# Reading a minibinder interface, one mutation at a time

The target is a Cyanovirin-N domain-containing protein from leotiomyceta, possibly one domain of it: MQLIAQSLVVLGIAAFSSLANAQTVAFGQELQNDDQTNHWVTWVDGEKACPGQQVLDVLTETPCGQPFNLGEVEYEFSGCSGDNGAPTVLLDSSGLQIGGCSANANNKINCHDGNHDIIKHGTCTIVNGS

The starting design is a 91-residue minibinder: SERDEAIEQILERLDELEEEVRELQSGGKKRSRAREALLIISIARTPSRFAANPEAPEARRERLFERLQKKFEKALKAVELVEKDAAEAAQ

Folding the sequences together gives this model.
């Protein structure tokens, strides 16, 4: 049946497109950076965190309200509480919510070749934001 | 606009500062301070493109411009230290 065959192709394409369309942005902290402090850090989850990470401000500054690029795509964290400062919302360049963020158990990533180690704190899943 | 021009000038100056720091890089302890300055410059650039985005709300653009100015001042101070180290090494 054409719809079934097209659904199988769409499922195959949707599986690849699901990985490409529902990107995941990781966030955490980069340890003891070149200024001797820990920094918020973000990268594309599923890709190498180091050296692909975008380093943000120090942990004493909220990661919310500080836009960043991952590749050519612009994002901004939002929904940071005053308690811990972790984001709950991911925004695009216009301030539109395009995803939700959740914390998970910390996971240390050992970086090498002069890169600083990272502790992953959570992820934001990008959904069709329109 | 006045803010857009200021943002462009700051971005251009950050590029010049980065180039200067990379030219001043050498081995040893001067390299460590240069790496710190490059980190600070990189962080300063992050909000600047977004402050110029005409599709973003004005309040967001104003907030990001204020952050950019603050981070730019920090970058200037960090580069000053690199320049001082280079001048001392040349004596």
């Amino acid at each position: 049946m054409q719809l079934i065959a097209q659904s199988l192709v769409v499922l195959g394409i949707a599986a690849f497109s699901s990985l490409a369309n529902a990107q995941t942005v990781a966030f955490g902290q980069e340890l003891q950076n070149d200024d001797q402090t820990n920094h918020w850090v973000t990268w594309v989850d599923g890709e190498k965190a180091c050296p692909g990470q975008q380093v943000l401000d120090v942990l004493t500054e909220t990661p919310c309200g500080q836009p960043f690029n991952l590749g050519e795509v612009e994002y901004e964290f939002s929904g940071c509480s005053g308690d811990n400062g972790a984001p709950t919302v991911l925004l695009d360049s216009s301030g539109l919510q395009i995803g939700g963020c959740s914390a998970n158990a910390n996971n240390k990533i050992n970086c090498h070749d002069g890169n600083h180690d990272i502790i992953k704190h959570g992820t934001c899943t990008i959904v069709n934001g329109s | 606009s006045e803010r857009d021009e200021a943002i462009e000038q700051i971005l251009e100056r950050l590029d010049e500062l980065e180039e200067e720091v990379r030219e001043l890089q050498s081995g040893g302890k001067k390299r460590s301070r240069a790496r710190e300055a490059l980190l600070i410059i990189s962080i300063a650039r992050t909000p600047s493109r977004f402050a110029a985005n005409p599709e973003a709300p004005e309040a967001r653009r104003e907030r990001l411009f204020e952050r950019l100015q603050k981070k730019f001042e920090k970058a200037l101070k960090a580069v000053e230290l690199v320049e001082k180290d280079a001048a001392e090494a040349a004596q």

The site on the target mixes acidic residues, including D34, D35, D57, E74 and E76, with packing surfaces such as H39, L56, P67 and F68. The binder faces it with two helices. At the start, helix 2 packs against the target through R35, E36, L39, I43, T46 and F50. Helix 3 sets L64 on target P67 and forms salt bridges through R60, R63 and K71.

All structures and binding outcomes here come from computation, and none has been measured. Each round makes one mutation in the parent sequence, meaning the best design so far, and is judged against it.

## The inward faces of the two helices

Q: Round 1 reverses a charge on binder helix 3. What does R67E do?

A: The variant is about level by the score, so the parent sequence stays. R67 only grazes target T62, C64, G65 and Q66, which suggests there is little to lose. Glutamate ends up near the like charge of target D57, and binder R60 loses its hydrogen bond to the target S93 backbone, yet no clear penalty follows.

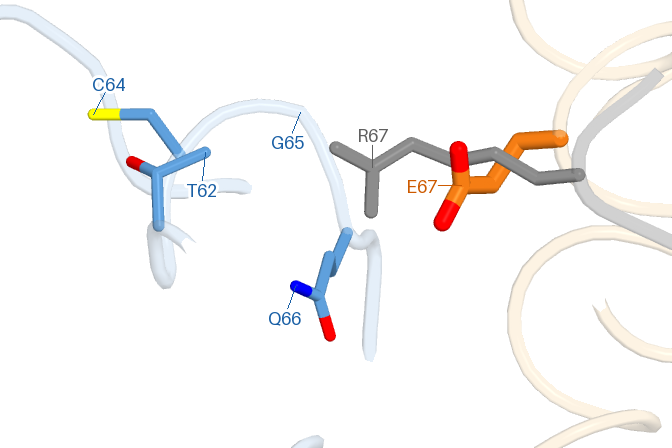
R67E near target T62, C64, G65 and Q66, with the old side chain gray, the new one orange and target residues blue. These views use one predicted model apiece and draw its polar contacts as dashes; the discussion ignores those that don't recur across predictions.

Q: How does E36Y, on binder helix 2, fare in round 2?

A: It is inferior by the score and is set aside. E36 rests against target D35, whereas the tyrosine variant cannot be placed on the target with confidence, leaving no new contacts to interpret.

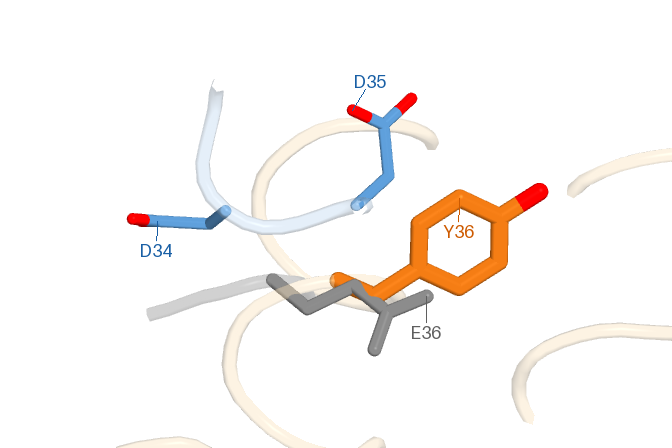
E36Y beside target D34 and D35.

Q: What about a small, neutral side chain there, E36N, in round 3?

A: By the score, this is also inferior, and E36 remains. The modelled pose is again uncertain, so contacts cannot tell us why asparagine does not stand in for glutamate beside target D35.

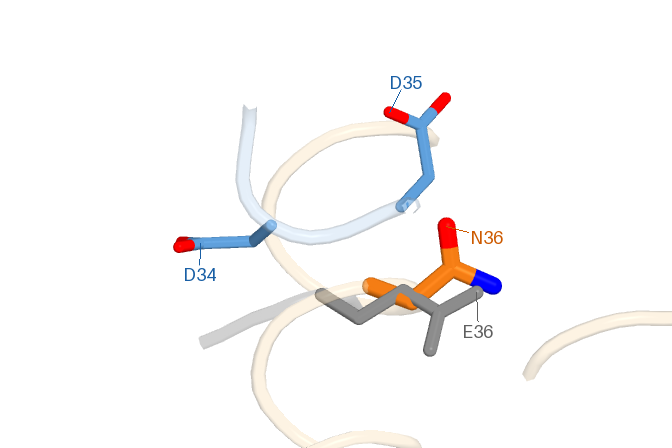
E36N with target D34 and D35.

Q: Round 4 makes P47L in binder helix 2. What follows?

A: The variant is superior by the score and becomes the parent sequence. P47 only brushes target P67, and leucine finds no stable contact at this stage, but the pose shifts. Binder R67 gains hydrogen bonds to the backbone of target T62 and C64. Meanwhile binder T46 leaves target F68, and binder N53 loses its hydrogen bond to target S93. Proline lacks the backbone NH that a helix uses for hydrogen bonding, so the benefit may come from a more regular helix that seats differently.

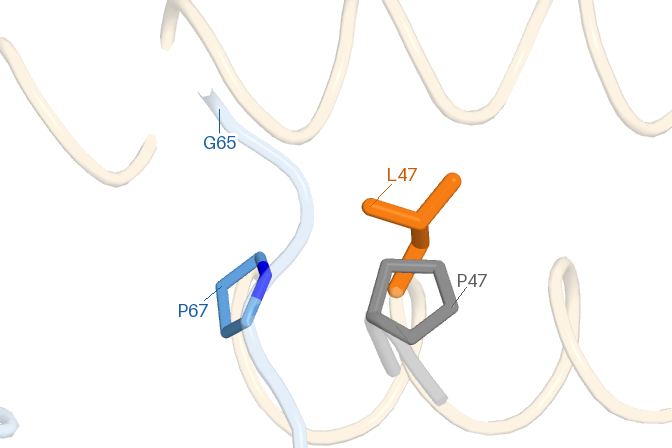
P47L near target G65 and P67.

Q: With L47 in place, what does the binder mutation E36K do in round 5?

A: It is far inferior by the score. In this parent sequence, E36 hydrogen-bonds to target H39, while lysine lies against target D35 instead. Losing that bond may contribute, and an acidic neighbor is evidently not enough to make a positive charge welcome.

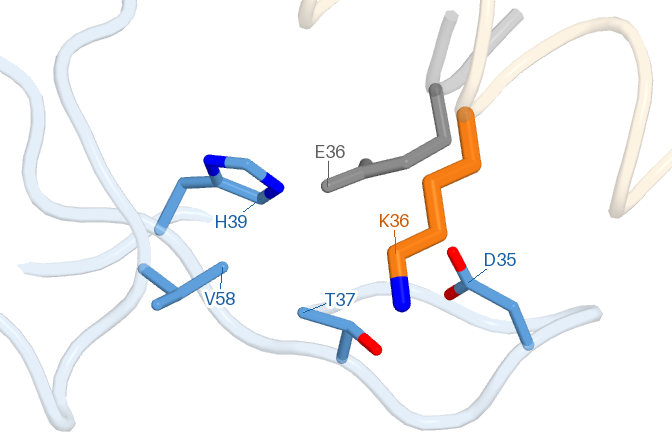
E36K among target D35, T37, H39 and V58.

## Around target P67, E76 and H39

Q: Round 6 shortens a side chain on binder helix 3. How does L64A compare?

A: The score marks it as far inferior, so leucine stays. L64 presses against target P67, and alanine keeps no lasting contact. A proline ring offers a nonpolar surface, which a lone methyl group probably cannot reach from here.

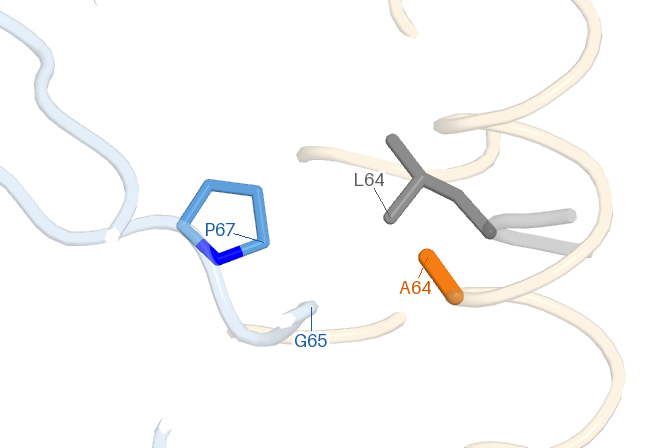
L64A opposite target G65 and P67.

Q: What happens with R60S, one turn earlier on that helix, in round 7?

A: The result is far inferior by the score. Binder R60 lies against target P67, forms a salt bridge with target E76 and hydrogen-bonds to the target S93 backbone. Serine holds none of these contacts, presumably because it has neither arginine's reach nor its charged, hydrogen-donating tip.

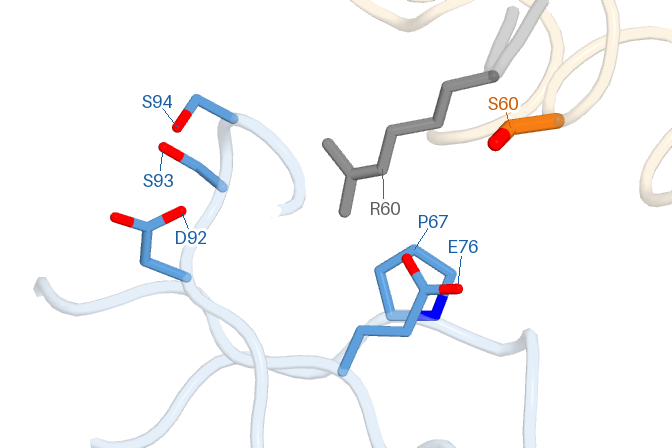
R60S with target P67, E76, D92, S93 and S94.

Q: Round 8 puts a charge on binder helix 2 with L39E. What is the effect?

A: The variant is inferior by the score and is dropped. Leucine packs against target H39. Glutamate hydrogen-bonds to that histidine but also comes close to target E30. Repulsion and the loss of nonpolar packing may outweigh the new bond.

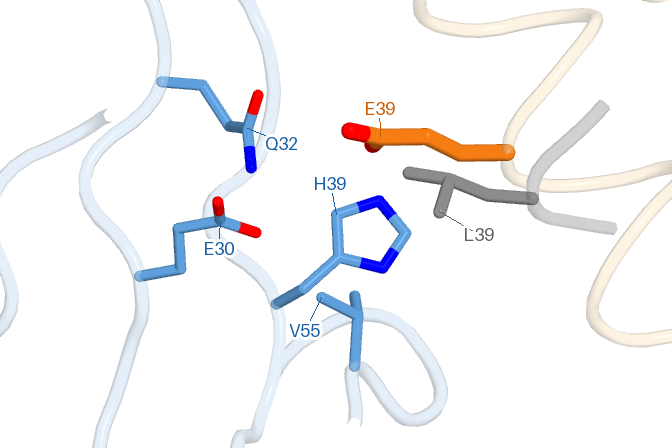
L39E near target E30, Q32, H39 and V55.

Q: In round 9, how does the binder respond to the nonpolar replacement R60L?

A: By the score it is far inferior, and R60 is retained. Leucine merely skims target E76, without arginine's salt bridge or its hydrogen bond to target S93. Taken with serine, this suggests that restoring some bulk does not replace those polar interactions.

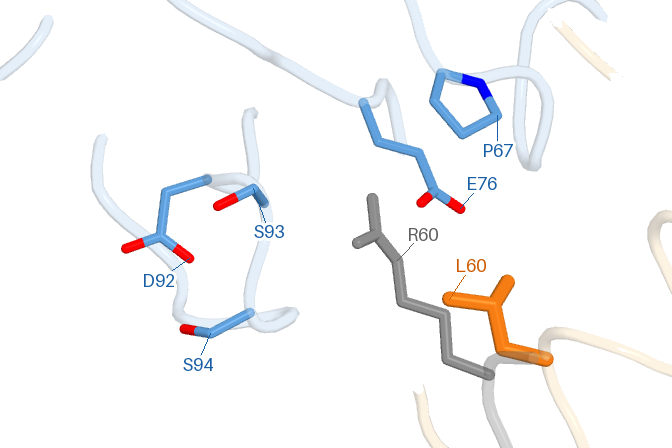
R60L with target P67, E76, D92, S93 and S94.

Q: Round 10 tries the shorter acid at binder position 39. What does L39D give?

A: It gives a design inferior by the score, so L39 stays. Aspartate hardly reaches target H39, and a new hydrogen bond from binder R49 to target N69 does not make up the difference. Both acids fall short, consistent with a preference for nonpolar packing against this histidine.

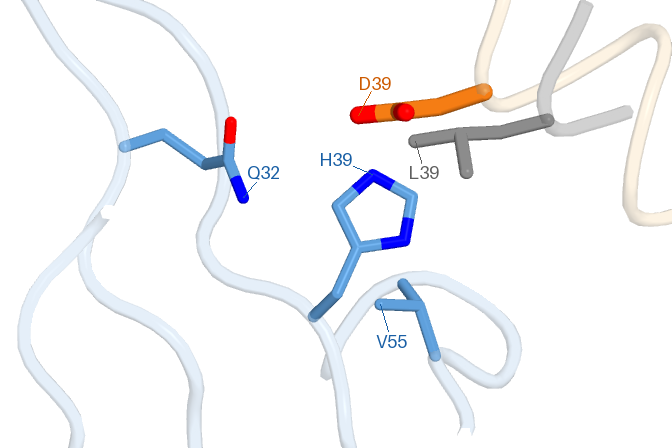
L39D near target Q32, H39 and V55.

## Along the target's acidic patches

Q: Round 11 applies E36Y to a parent sequence that now carries L47. How does it fare?

A: This time it is superior by the score, and Y36 is carried forward. The binder trades glutamate's hydrogen bond to target H39 for tyrosine packing against target Q36 and T37. Only P47L separates this variant from the inferior one in round 2. The shifted pose may give the ring a surface to lie on, and a rejected mutation can deserve another test once its background changes.

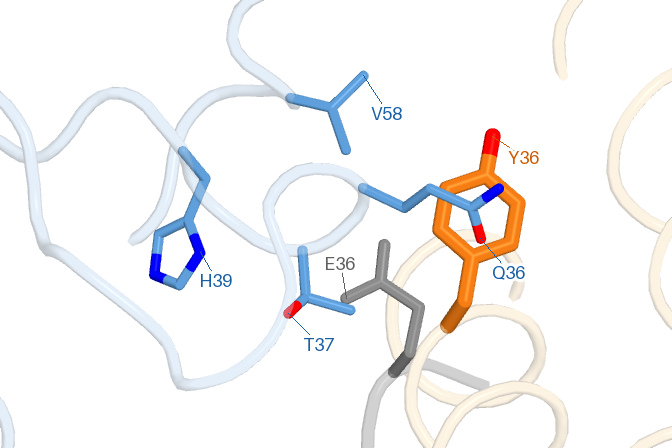
E36Y among target Q36, T37, H39 and V58.

Q: What does the small, branched side chain of R60T do for the binder in round 12?

A: The design is far inferior by the score and is discarded. R60 now forms salt bridges with target E74 and E76, and both touches and hydrogen-bonds to target S93. The threonine variant has no reliable pose to inspect. Still, serine, leucine and threonine all lack arginine's length and positive charge, a plausible shared cause.

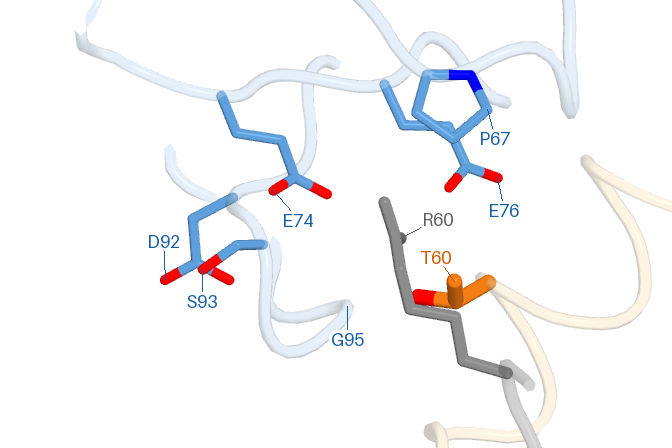
R60T, with the variant laid onto the earlier design's pose, near target P67, E74, E76 and S93.

Q: Round 13 exchanges one positive residue for another on binder helix 3. What comes of K74R?

A: A design superior by the score results, and it becomes the parent sequence. Lysine forms a salt bridge with target E61, while arginine lies against E61 and bridges to target D57. Its broad charged group may serve these neighboring acids better. Elsewhere, binder L39 gains packing against target H39, and binder R67 loses its hydrogen bond to target T62.

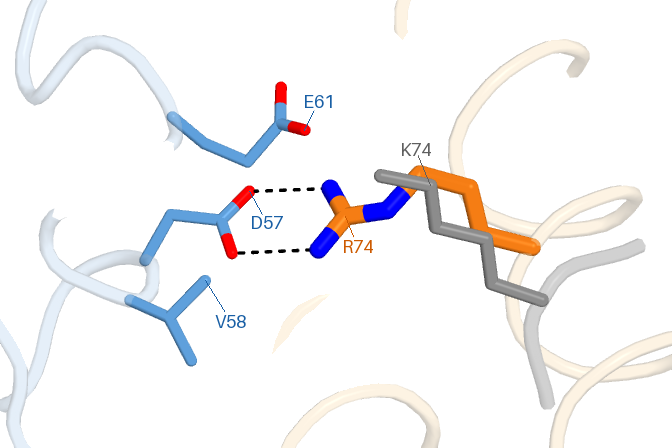
K74R beside target D57, V58 and E61.

Q: In round 14, the binder mutation Y36S keeps a hydroxyl but removes the ring. What is the outcome?

A: Serine is far inferior by the score, so tyrosine stays. In this parent sequence Y36 rests on target V58, whereas serine sits against target D35. Binder R74 also loses its contacts with target D57 and E61. Binder R67 trades packing at target G65 for a hydrogen bond to target T62, and binder R60 gains contact with target P67. These distant changes suggest that the ring helps position both helices.

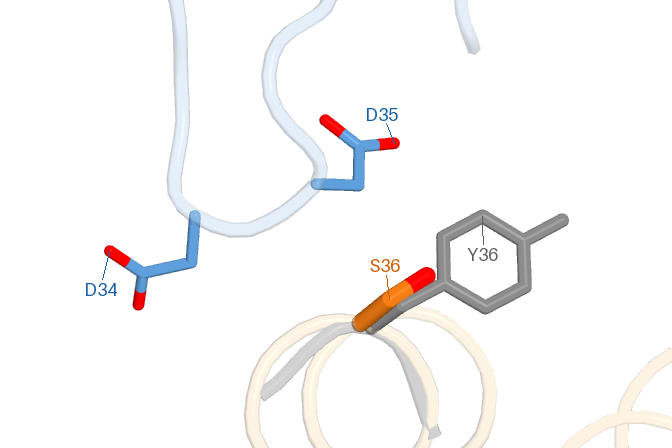
Y36S, with the old binder laid onto the new pose, beside target D34 and D35.

## The target loops around P67 and S94

Q: Round 15 removes an aromatic ring from binder helix 2. How does F50A compare?

A: It is superior by the score, and A50 joins the parent sequence. F50 touches target P67, F68, N69 and E74, while alanine keeps only P67. Farther along the helix, however, binder S32, Y36 and L39 gain packing against target Q36, D57 and V55, respectively. The bulky ring may have kept the rest of the helix from settling.

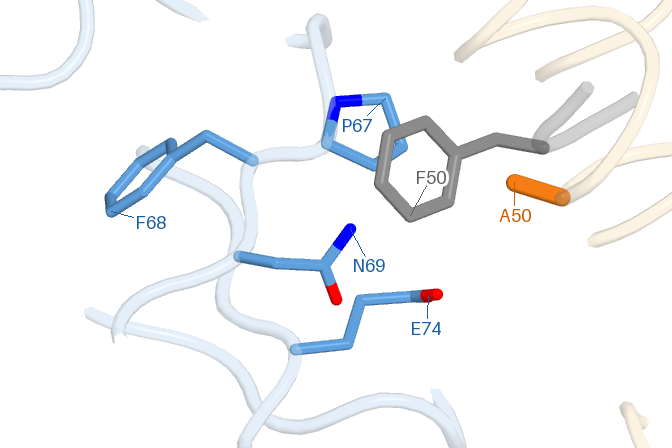
F50A near target P67, F68, N69 and E74.

Q: What does R67T, on binder helix 3, change in round 16?

A: The score is essentially unmoved, and the parent sequence keeps R67. Arginine lies against target G65, which threonine only grazes, and the hydrogen bond from the binder I43 backbone to target Q66 disappears. As with glutamate in round 1, the position appears tolerant.

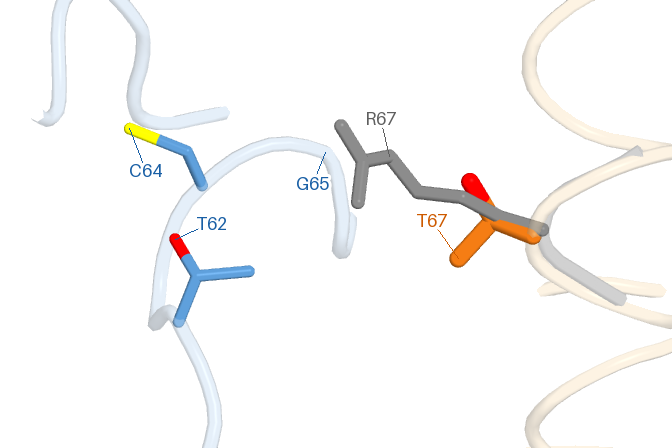
R67T near target T62, C64 and G65.

Q: Round 17 makes L64P in the same helix. Where does that leave the design?

A: It is far inferior by the score, and the mutation is rejected. Binder L64 covers target P67, but the proline variant yields no trustworthy pose. Proline may distort the helix, although the alanine result suggests that losing leucine's packing is already costly.

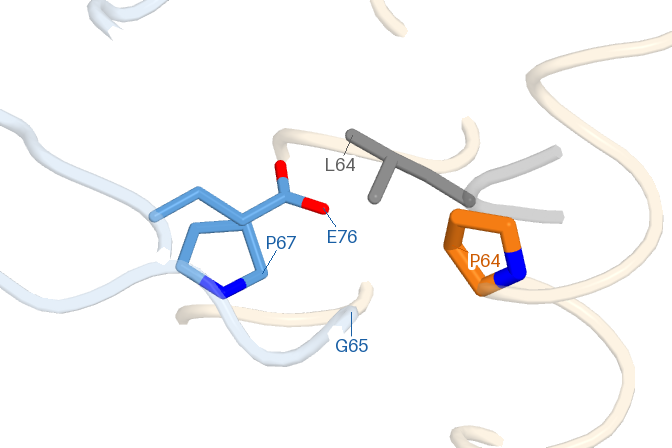
L64P with target G65, P67 and E76.

Q: In round 18, what does P57G do in the binder loop between helices 2 and 3?

A: The two designs are roughly tied by the score, so P57 remains. Proline touches target S94, while glycine makes no persistent contact. Packing of binder S32 against target Q36 and of binder L47 against target Q66 is lost too. The contacts do not explain why these losses cost so little.

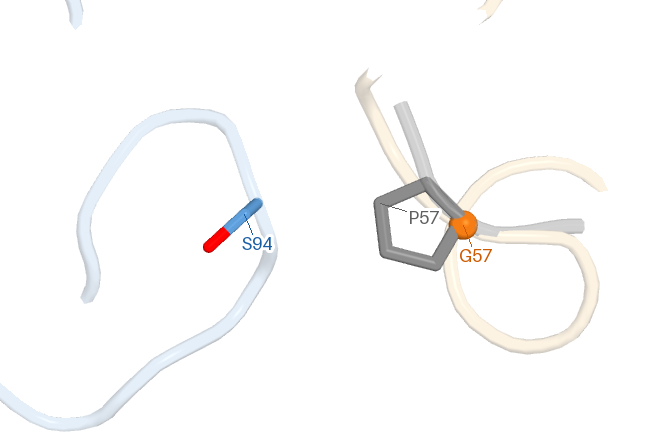
P57G beside target S94.

## The whole interface

The best design carries E36Y, P47L, F50A and K74R. It is far superior to the start by the score, and its interface is predicted with confidence.

Its sequence is: SERDEAIEQILERLDELEEEVRELQSGGKKRSRARYALLIISIARTLSRAAANPEAPEARRERLFERLQKKFERALKAVELVEKDAAEAAQ

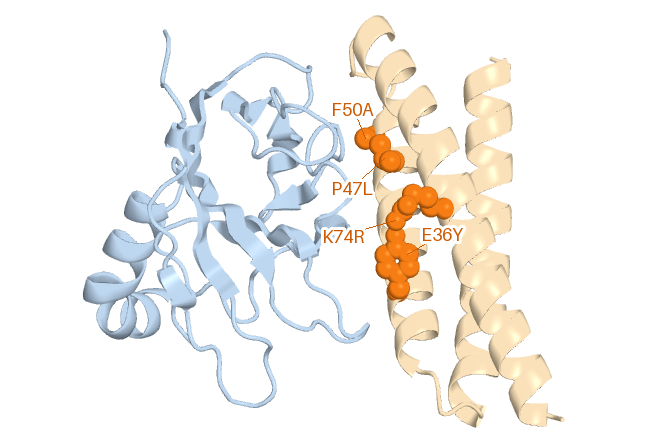
The whole final complex, with the target pale blue, the binder pale orange and the side chains that differ from the start as orange spheres.

On binder helix 3, the predictions favor long, positive side chains facing the target's acids. R60 is the clearest case, reaching target E74, E76 and the S93 backbone. At binder position 74, arginine is preferred over lysine beside target D57 and E61. Binder R63 and K71, along with R35 on helix 2, add modelled salt bridges, though none is tested by mutation.

Among these charges, the predictions favor well-placed packing: binder L64 on target P67, binder L39 on target H39 and V55, and, once L47 is present, tyrosine at binder position 36. In the final model that tyrosine touches target D35, H39, D57 and V58 and hydrogen-bonds to D57. Helix 2 also does better with leucine than proline at 47, and with alanine than phenylalanine at 50. Both end up against target P67.

For predicted binding, avoid shorter, uncharged residues at binder position 60, alanine or proline at 64, and acids at 39. Lysine and serine are disfavored at 36, as is asparagine in the starting background. Binder positions 57 and 67 accept the replacements tried, so the predictions leave more freedom there.